Side-chain changes in a nanobody against a Rickettsia bellii head-tail connector protein

The starting design is a 115-residue nanobody modelled against a phage gp6-like head-tail connector family protein from Rickettsia bellii. Nothing here was measured: every structure and effect on binding comes from a prediction model.

Target: MILGLIDAAITAAENFTKLNFISKQIKFVCNIYGKREFLLKYNPVLRILKVTKKFKDQENEITLDDYVIDQNILALTKSLNNEELTVEYISGYDKDNIPHAIKHGIMLHIAEMYDRQAQNCVGLSKEVKNLYLPYRNIRM

Starting nanobody: QVQLVESGGGLVQAGGSLRLSCAASGFTVSDYNMAWYRQAPGKEREWVAAINFITGSTKYADSVKGRFTISRDNAKNTVYLQMNSLKPEDTAVYYCYVYVLGNYWGQGTQVTVSA

A model of the two together, with the target as the first chain:
């Protein structure tokens, strides 16, 4: 079934690159305790939806001047003595942002699997791997 | 490629109005939170206004509340900053900002408010 091949090719690309290509909404919650840098585990960070701080039962949205995002690290511009930081974000790509090399690799991988009888023995070809290598996220 | 181009700055007398435009390309403005910042000579950049793409809610720095309005035109892929009741302390270079897989800033547009 062609839909099954599409899903398998996307999953293989995500596993190889350690990136989400299908967008997901993520809610990241952690305690601040004097820290200024926070790792956002799901990559890439497409967009920030909302960042809030909570002290006791009082929750306030922090402004864009209070933090920066560098790759997958959220860095506070000031020390905050709040108990809890919440970051809501989208990890992945919109259709207009997906790199052409990733799209081509997915299509090529689908074609390679379609030309074979058993999908469970299909690894990534050298050609597909070469398309994905520049996007590989080996670190967090 | 993500690009932001500000326009609409200029010289205006105190009490006057200007509308800044931020023409966006490489992404759809209705899908991303966007903001305006400003930087006066010799001062640090400061946040001015933001719009949340999901809720449509707007937020403003205290210094501009009631005078400035952020809005967008999705058909033109453009974000606006309407600035009313301008004061000499509003004199600055104004920058448009978005996060789309990275931080992006426009080149800025100068606003000068004379007494």
């Amino acid at each position: 079934m062609i839909l099954g091949l599409i899903d398998a090719a996307i999953t293989a690309a995500e596993n190889f690159t350690k990136l989400n290509f299908i967008s997901k909404q993520i809610k990241f919650v952690c305690n601040i305790y004097g820290k200024r840098e926070f790792l956002l585990k799901y990559n890439p960070v497409l967009r920030i939806l909302k960042v809030t701080k909570k002290f006791k039962d009082q929750e306030n949205e922090i402004t864009l001047d209070d933090y920066v995002i560098d790759q997958n690290i959220l860095a506070l511009t000031k020390s905050l003595n709040n108990e809890e930081l919440t970051v809501e974000y989208i990890s992945g790509y919109d259709k207009d942002n997906i790199p052409h090399a990733i799209k081509h690799g997915i299509m090529l991988h689908i074609a390679e699997m379609y030309d074979r009888q058993a999908q469970n023995c299909v690894g990534l070809s050298k050609e597909v791997k070469n398309l994905y290598l520049p996007y590989r996220n080996i670190r967090m | 490629q993500v690009q932001l181009v500000e326009s609409g700055g200029g010289l205006v007398q105190a009490g006057g109005s200007l509308r800044l435009s931020c023409a966006a390309s490489g992404f759809t403005v209705s899908d991303y939170n966007m903001a305006w910042y400003r930087q006066a000579p010799g001062k640090e950049r400061e946040w001015v206004a933001a719009i949340n793409f999901i809720t449509g809610s707007t937020k403003y720095a205290d210094s501009v509340k009631g005078r400035f309005t952020i809005s967008r035109d999705n058909a033109k892929n453009t974000v606006y900053l309407q600035m009313n009741s301008l004061k000499p302390e509003d004199t600055a270079v104004y920058y448009c900002y978005v996060y789309v897989l990275g931080n992006y800033w426009g080149q800025g547009t100068q606003v000068t408010v004379s007494a």

Numbering is sequential along each chain, and residues are the nanobody's unless assigned to the target. In CDR3, Tyr99 rests on target Val45 and Ile69, Leu101 pairs backbone to backbone with target Leu46, and Asn103 hydrogen-bonds to the backbone of target Ile69. In CDR1, Tyr32 reaches target Arg47 and Asp94, while Asn33 bonds to the backbone of target Ile48. CDR2 covers target Leu49 and Leu64, and framework residues Tyr37 and Trp47 meet target Leu64 and Asp65. Each variant is built on and compared with the reference, the best design so far.

Variant 1. Tyr32Trp, Tyr99Leu and Leu101Ile alter the tyrosine on target Arg47 and Asp94, the tyrosine on target Val45 and Ile69, and the leucine against target Pro44, Leu46, Tyr93 and Asn97. Predicted binding is greatly reduced, and the model finds no reliable placement. With several interface residues replaced together, none can be singled out.

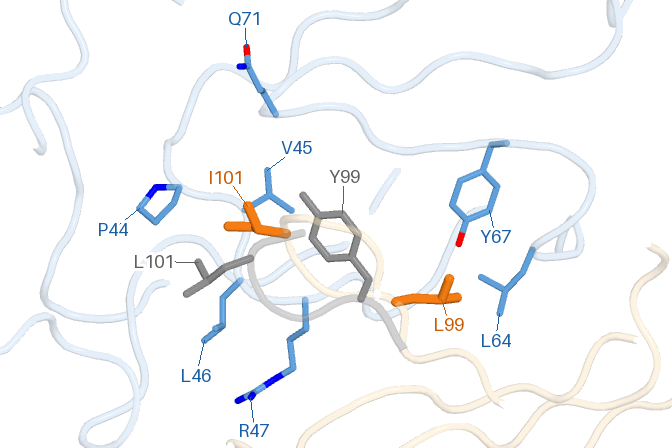
Leu101Ile and Tyr99Leu, overlaid on the reference pose near target Pro44, Val45 and Leu46, with old side chains gray, new ones orange and target residues blue. Here and below, any dashes link polar atoms that lie close in one sampled model; only those that persist from model to model count as bonds in the text.

Variant 2. Tyr32Leu removes the ring on target Arg47, and Leu101Val shortens the side chain beside target Leu46. The variant scores far below the reference, without a dependable pose. Leucine cannot make the tyrosine's hydrogen bond to target Asp94, and valine's branching close to the backbone may fit poorly at 101.

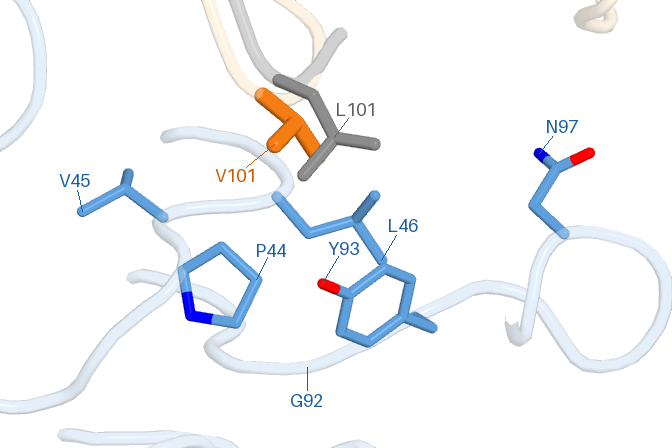
Leu101Val near target Pro44, Leu46 and Tyr93.

Variant 3. Asp31Val replaces a CDR1 residue that only grazes target Arg47, Tyr32Phe deletes the hydroxyl bonded to target Asp94, and Leu101Phe puts a ring beside target Leu46. This combination is predicted to bind much worse, and its position is uncertain. The missing hydroxyl or crowding at 101 could be responsible.

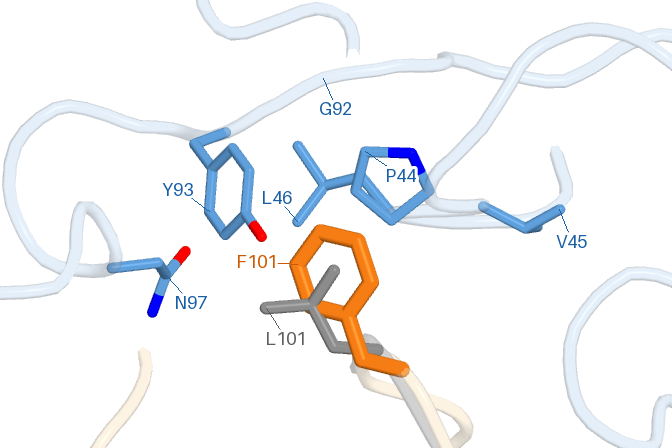
Leu101Phe, overlaid on the reference pose near target Pro44, Leu46 and Tyr93.

Variant 4. Asp31Trp enlarges the residue grazing target Arg47, Tyr97Phe trims a CDR3 residue with no consistent target contact, and Leu101Asn makes the side chain against target Leu46 and Tyr93 polar. Predicted binding is improved, and this becomes the reference. Asn101 keeps the backbone pairing and adds hydrogen bonds to the backbone of target Val45, Gly92 and Asp94, while Trp31 still only brushes the arginine. An amide of about leucine's size plausibly suits this exposed backbone, though its contribution is not isolated.

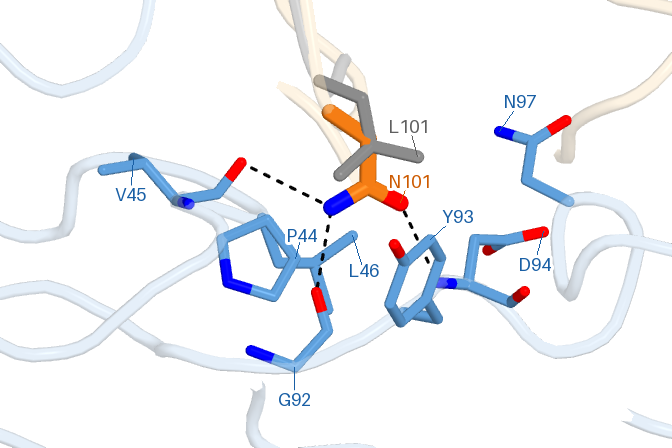
Leu101Asn among target Val45, Leu46, Gly92, Tyr93 and Asp94.

Variant 5. Ala50Gln lengthens a CDR2 residue in slight contact with target Leu64, and Val100Asn replaces a CDR3 residue resting on target Asp94. The pair is expected to enhance affinity and is carried forward. Gln50 lies against target Thr63 and Leu64 and hydrogen-bonds to the latter's backbone, with Trp47 now packing on both. Asn100 merely skims target Leu46, and Asn101 loses a bond to target Val45 as Tyr99 gains one. Glutamine filling space that alanine left empty is the likelier explanation.

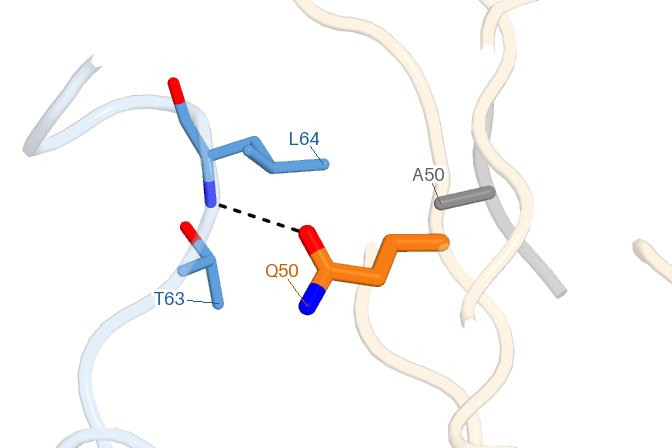
Ala50Gln beside target Thr63 and Leu64.

Variant 6. Tyr32Trp enlarges the ring on target Arg47, while Tyr99Ile removes the ring on target Val45, Leu46 and Ile69. Predicted binding drops sharply, and no trustworthy pose emerges. Both residues remain hydrophobic, which suggests that shape or hydrogen bonding matters for at least one of them.

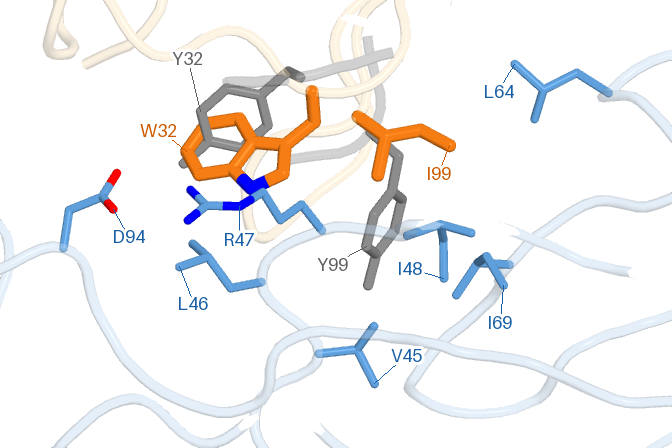
Tyr99Ile and Tyr32Trp, overlaid on the reference pose near target Val45, Arg47, Ile69 and Asp94.

Variant 7. Asn52Tyr replaces a CDR2 amide that hydrogen-bonds to target Glu61 and the backbone of target Leu49. Phe97Leu shrinks a ring that now rests on target Leu64. The variant scores far below the reference and cannot be placed with confidence. Tyrosine may be too bulky for the asparagine's polar niche, and leucine may cover target Leu64 less well.

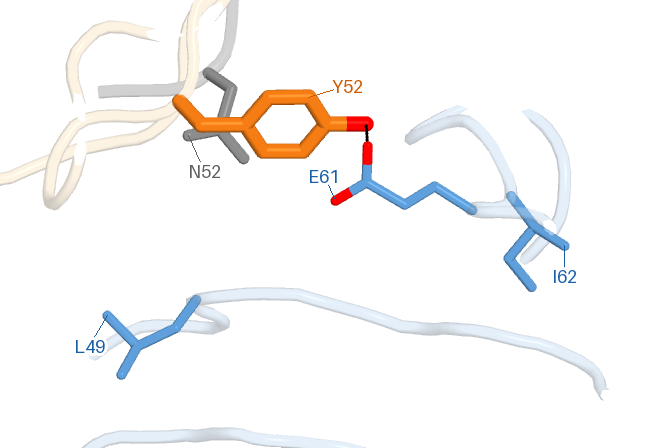
Asn52Tyr near target Leu49, Glu61 and Ile62.

Variant 8. Gln50Ala and Asn100Val restore the original residues beside target Leu64 and Leu46, and Phe53Val shrinks a CDR2 residue lying on target Arg47 and Leu49. The result is predicted to bind worse. Ala50 and Val53 hardly reach the target, and Trp47 and Phe97 lose their hold on target Leu64. Thinner packing probably outweighs the backbone hydrogen bonds that Asn101 recovers.

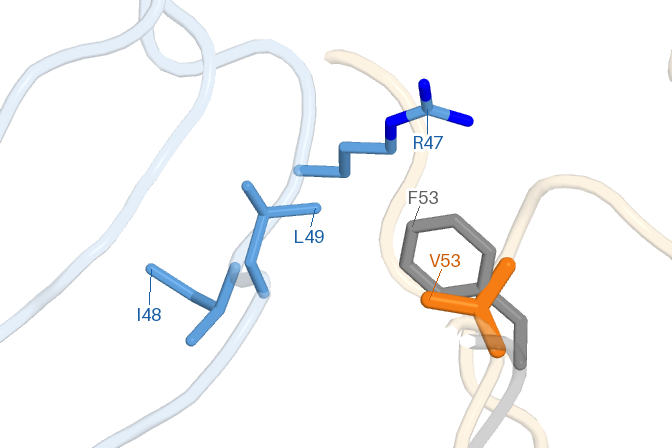
Phe53Val near target Arg47, Ile48 and Leu49.

Variant 9. In CDR1, Asn33Leu replaces the amide bonded to the backbone of target Ile48, and Ala35Thr enlarges a residue just touching target Leu64. Predicted binding is greatly reduced, with no reliable arrangement of the complex. Leucine may leave a target backbone group without a partner, although crowding by threonine is also possible.

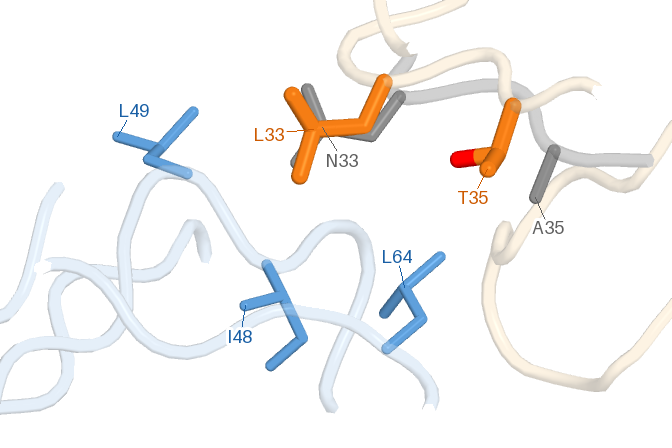
Asn33Leu and Ala35Thr near target Ile48, Leu49 and Leu64.

Variant 10. Tyr32Asp puts an acid in place of the ring on target Arg47, Gln50Tyr replaces the amide bonded to target Leu64, and Phe53Gln replaces the ring on target Leu49. These changes are expected to reduce affinity. Asp32 forms a salt bridge with the arginine and Tyr50 hydrogen-bonds to target Glu61, but their former bonds to target Asp94 and Leu64 disappear, and Gln53 makes no lasting contact. The new polar pairs apparently do not repay those losses.

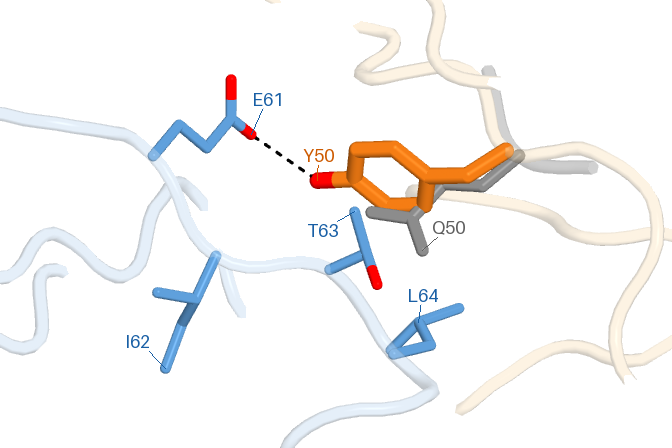
Gln50Tyr beside target Glu61, Thr63 and Leu64.

Variant 11. Ile54Thr makes a CDR2 contact with target Leu49 more polar, and Tyr99Asp swaps the ring on target Val45, Leu46 and Ile69 for an acid. The variant is predicted to bind far worse, and its pose is unresolved. Burying a charge against that hydrophobic patch is a likely cost.

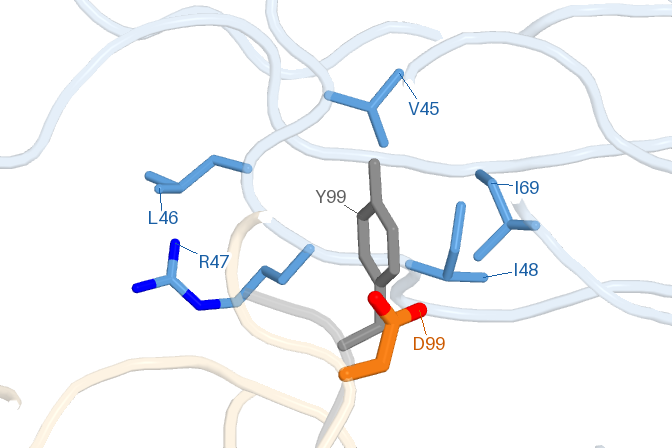
Tyr99Asp near target Val45, Leu46 and Ile69.

Variant 12. Phe53Arg replaces the ring on target Arg47 and Leu49, and Ile54Gly removes the neighbouring side chain, also on target Leu49. This variant scores above the reference and takes its place. Arg53 still lies along the leucine, as its long hydrocarbon stem allows, while Gly54 has no persistent contact. The contacts do not explain the gain; glycine may let the loop turn more easily.

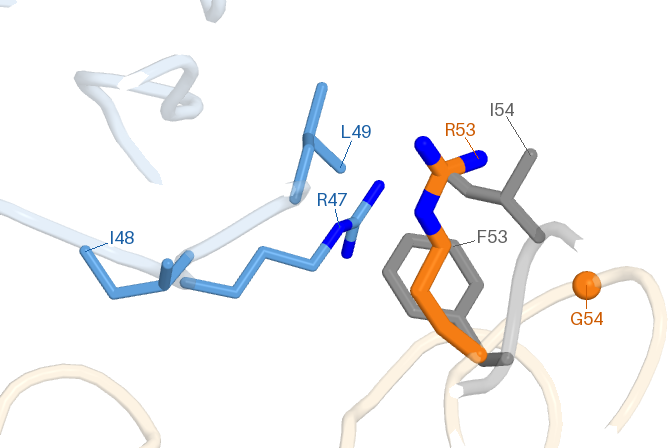
Phe53Arg and Ile54Gly near target Arg47, Ile48 and Leu49.

Variant 13. Tyr32Phe removes a hydroxyl from the residue that now hydrogen-bonds to both target Arg47 and Asp94, and Asn52Gln lengthens the amide bonded to target Glu61. Predicted binding is reduced. Gln52 keeps its bond, whereas Phe32 stays against the arginine but loses its hydrogen bonds. That points to the hydroxyl, although the longer glutamine could contribute.

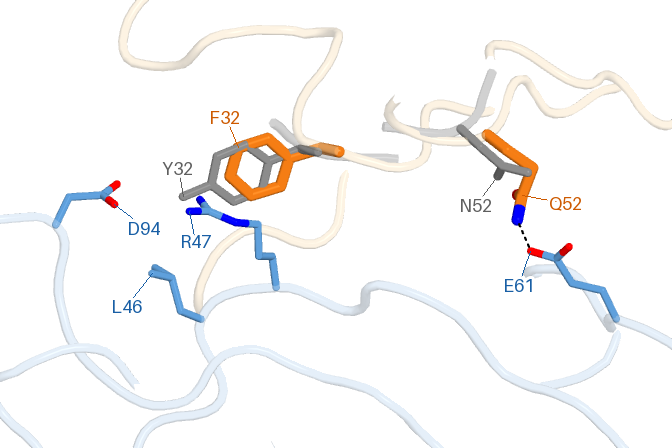
Tyr32Phe and Asn52Gln with target Arg47, Glu61 and Asp94.

Variant 14. Phe97Tyr adds a hydroxyl to the ring on target Leu64, and Tyr99Phe takes one from the residue bonded to the backbone of target Val45 and Gln71. Predicted binding is essentially unchanged, so the reference stays. Both rings keep their packing, but Phe99 makes neither hydrogen bond. Unless the changes offset each other, the ring at 99 matters more than its hydroxyl.

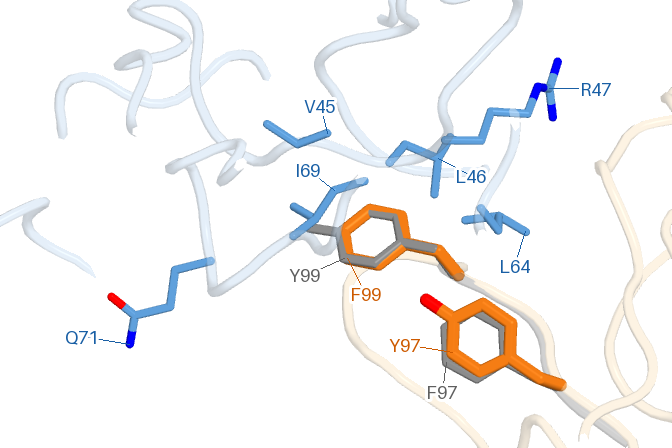
Tyr99Phe and Phe97Tyr with target Val45, Leu46, Leu64, Ile69 and Gln71.

Variant 15. Gln50His puts a ring in place of the amide on target Thr63 and Leu64, and Tyr99Trp enlarges the ring on target Val45, Leu46 and Ile69. The variant scores far below the reference, with no convincing pose. Tryptophan may overfill its site, or the shorter, stiffer histidine may miss the backbone that glutamine reaches.

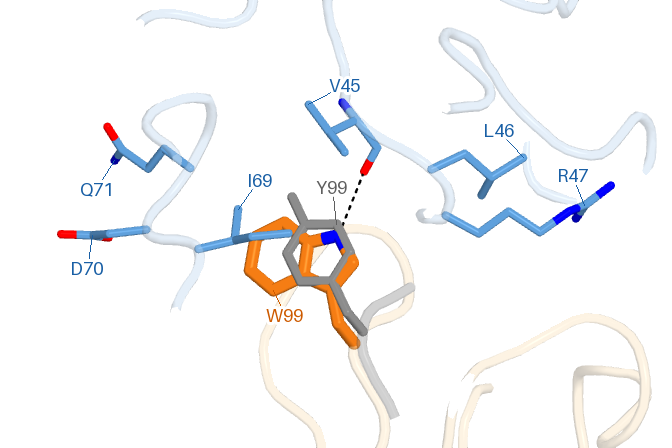
Tyr99Trp near target Val45, Leu46, Ile69 and Gln71.

Variant 16. Arg53Tyr returns a ring to the position on target Leu49, and Asn103Trp enlarges the residue bonded to the backbone of target Ile69. The pair is predicted to bind worse. Tyr53 keeps the leucine contact, and Trp103 keeps the bond while adding packing on target Val68 and Ile69. However, Tyr32 and Tyr99 lose hydrogen bonds to target Arg47 and Val45, respectively, so the added bulk may shift the nanobody slightly.

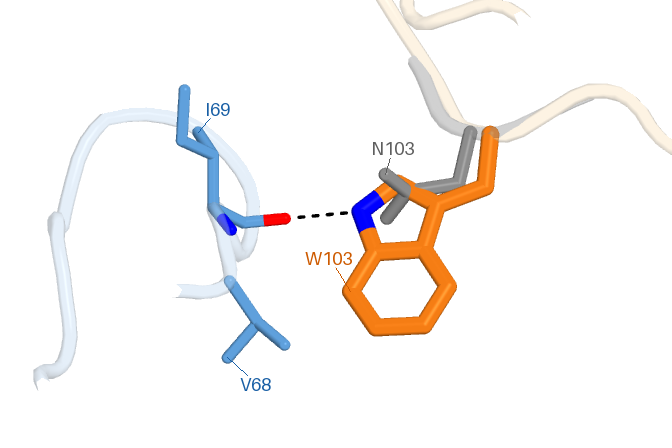
Asn103Trp beside target Val68 and Ile69.

Variant 17. Tyr32Ile replaces the tyrosine bonded to target Arg47 and Asp94, and Asn100Glu places an acid at a position that skims target Leu46. Together they are expected to reduce affinity greatly. Ile32 scarcely meets the arginine, and Glu100 forms a salt bridge with it but also sits near the negative charge of target Asp94. Repulsion and the lost tyrosine contacts probably outweigh the bridge. The reference is retained.

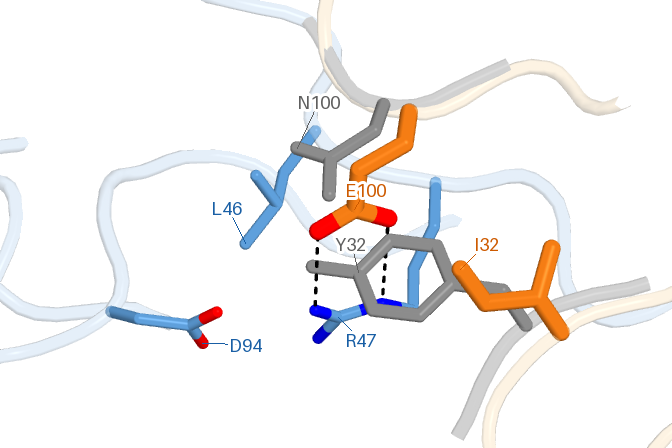
Tyr32Ile and Asn100Glu with target Leu46, Arg47 and Asp94.

Variant 18. Lys59Leu alters a CDR2 residue against target Thr63, Phe97Leu removes the ring on target Leu64, and Tyr99Val removes the ring on target Val45, Leu46 and Ile69. Predicted binding is greatly reduced, and the placement is unreliable. Smaller aliphatic side chains probably leave gaps over these hydrophobic residues, though the changes cannot be separated.

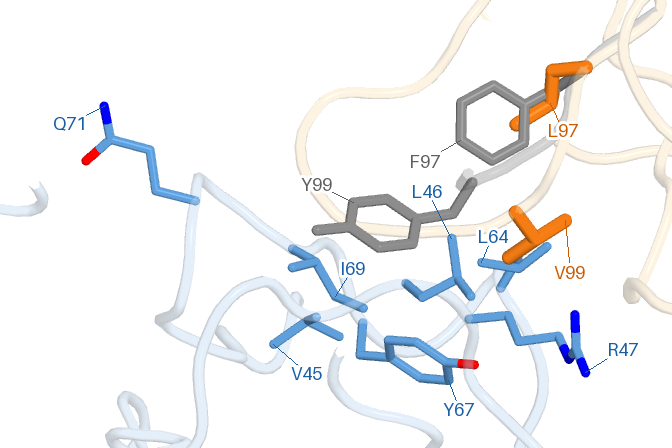
Tyr99Val and Phe97Leu, overlaid on the reference pose near target Val45, Leu46, Leu64 and Ile69.

The best design overall is variant 12, which carries Asp31Trp, Ala50Gln, Phe53Arg, Ile54Gly, Tyr97Phe, Val100Asn and Leu101Asn. It is predicted to bind far better than the starting design, with a confidently modelled interface.

Final nanobody: QVQLVESGGGLVQAGGSLRLSCAASGFTVSWYNMAWYRQAPGKEREWVAQINRGTGSTKYADSVKGRFTISRDNAKNTVYLQMNSLKPEDTAVYYCFVYNNGNYWGQGTQVTVSA

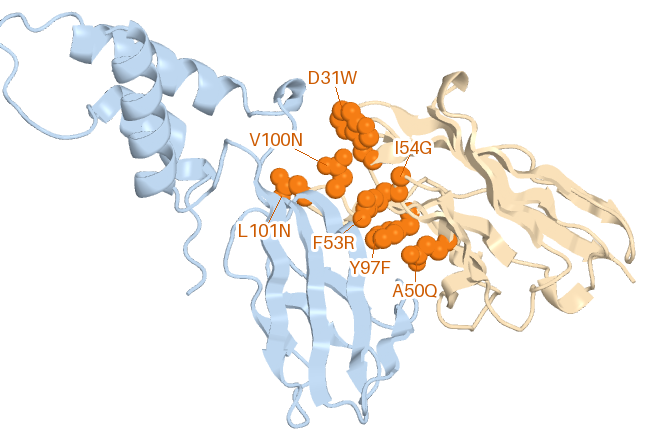
The final complex, with the target pale blue, the nanobody pale orange and side chains that differ from the start as orange spheres.

The predictions favor a binder that covers this target's hydrophobic patches with rings and meets its exposed backbone with amides. Position 99 suits tyrosine or phenylalanine over target Val45, Leu46 and Ile69, and position 97 suits either ring on target Leu64. Position 32 favors tyrosine, which both packs on target Arg47 and hydrogen-bonds to it and to target Asp94; every variant replacing it scores lower. Beside it, Trp31 also rests on the arginine in the final model.

Among the amides, Gln50 meets the backbone of target Leu64, Asn33 that of target Ile48 and Asn103 that of target Ile69, while Asn52 bonds to target Glu61. Asn101 pairs through its backbone with target Leu46, though the extra bonds it first made do not persist. Tyr37, Trp47 and Lys59 complete the contact around target Thr63 to Asp65, and Arg53 with Gly54 is the preferred combination by target Leu49.

The predictions disfavor aliphatic, acidic or oversized residues at 99, leucine at 97, rings at 50 or 52, and acids at 32 or 100, even when they form a salt bridge with target Arg47. Because every variant combines changes, these preferences are inferred from patterns and remain tentative for any single position.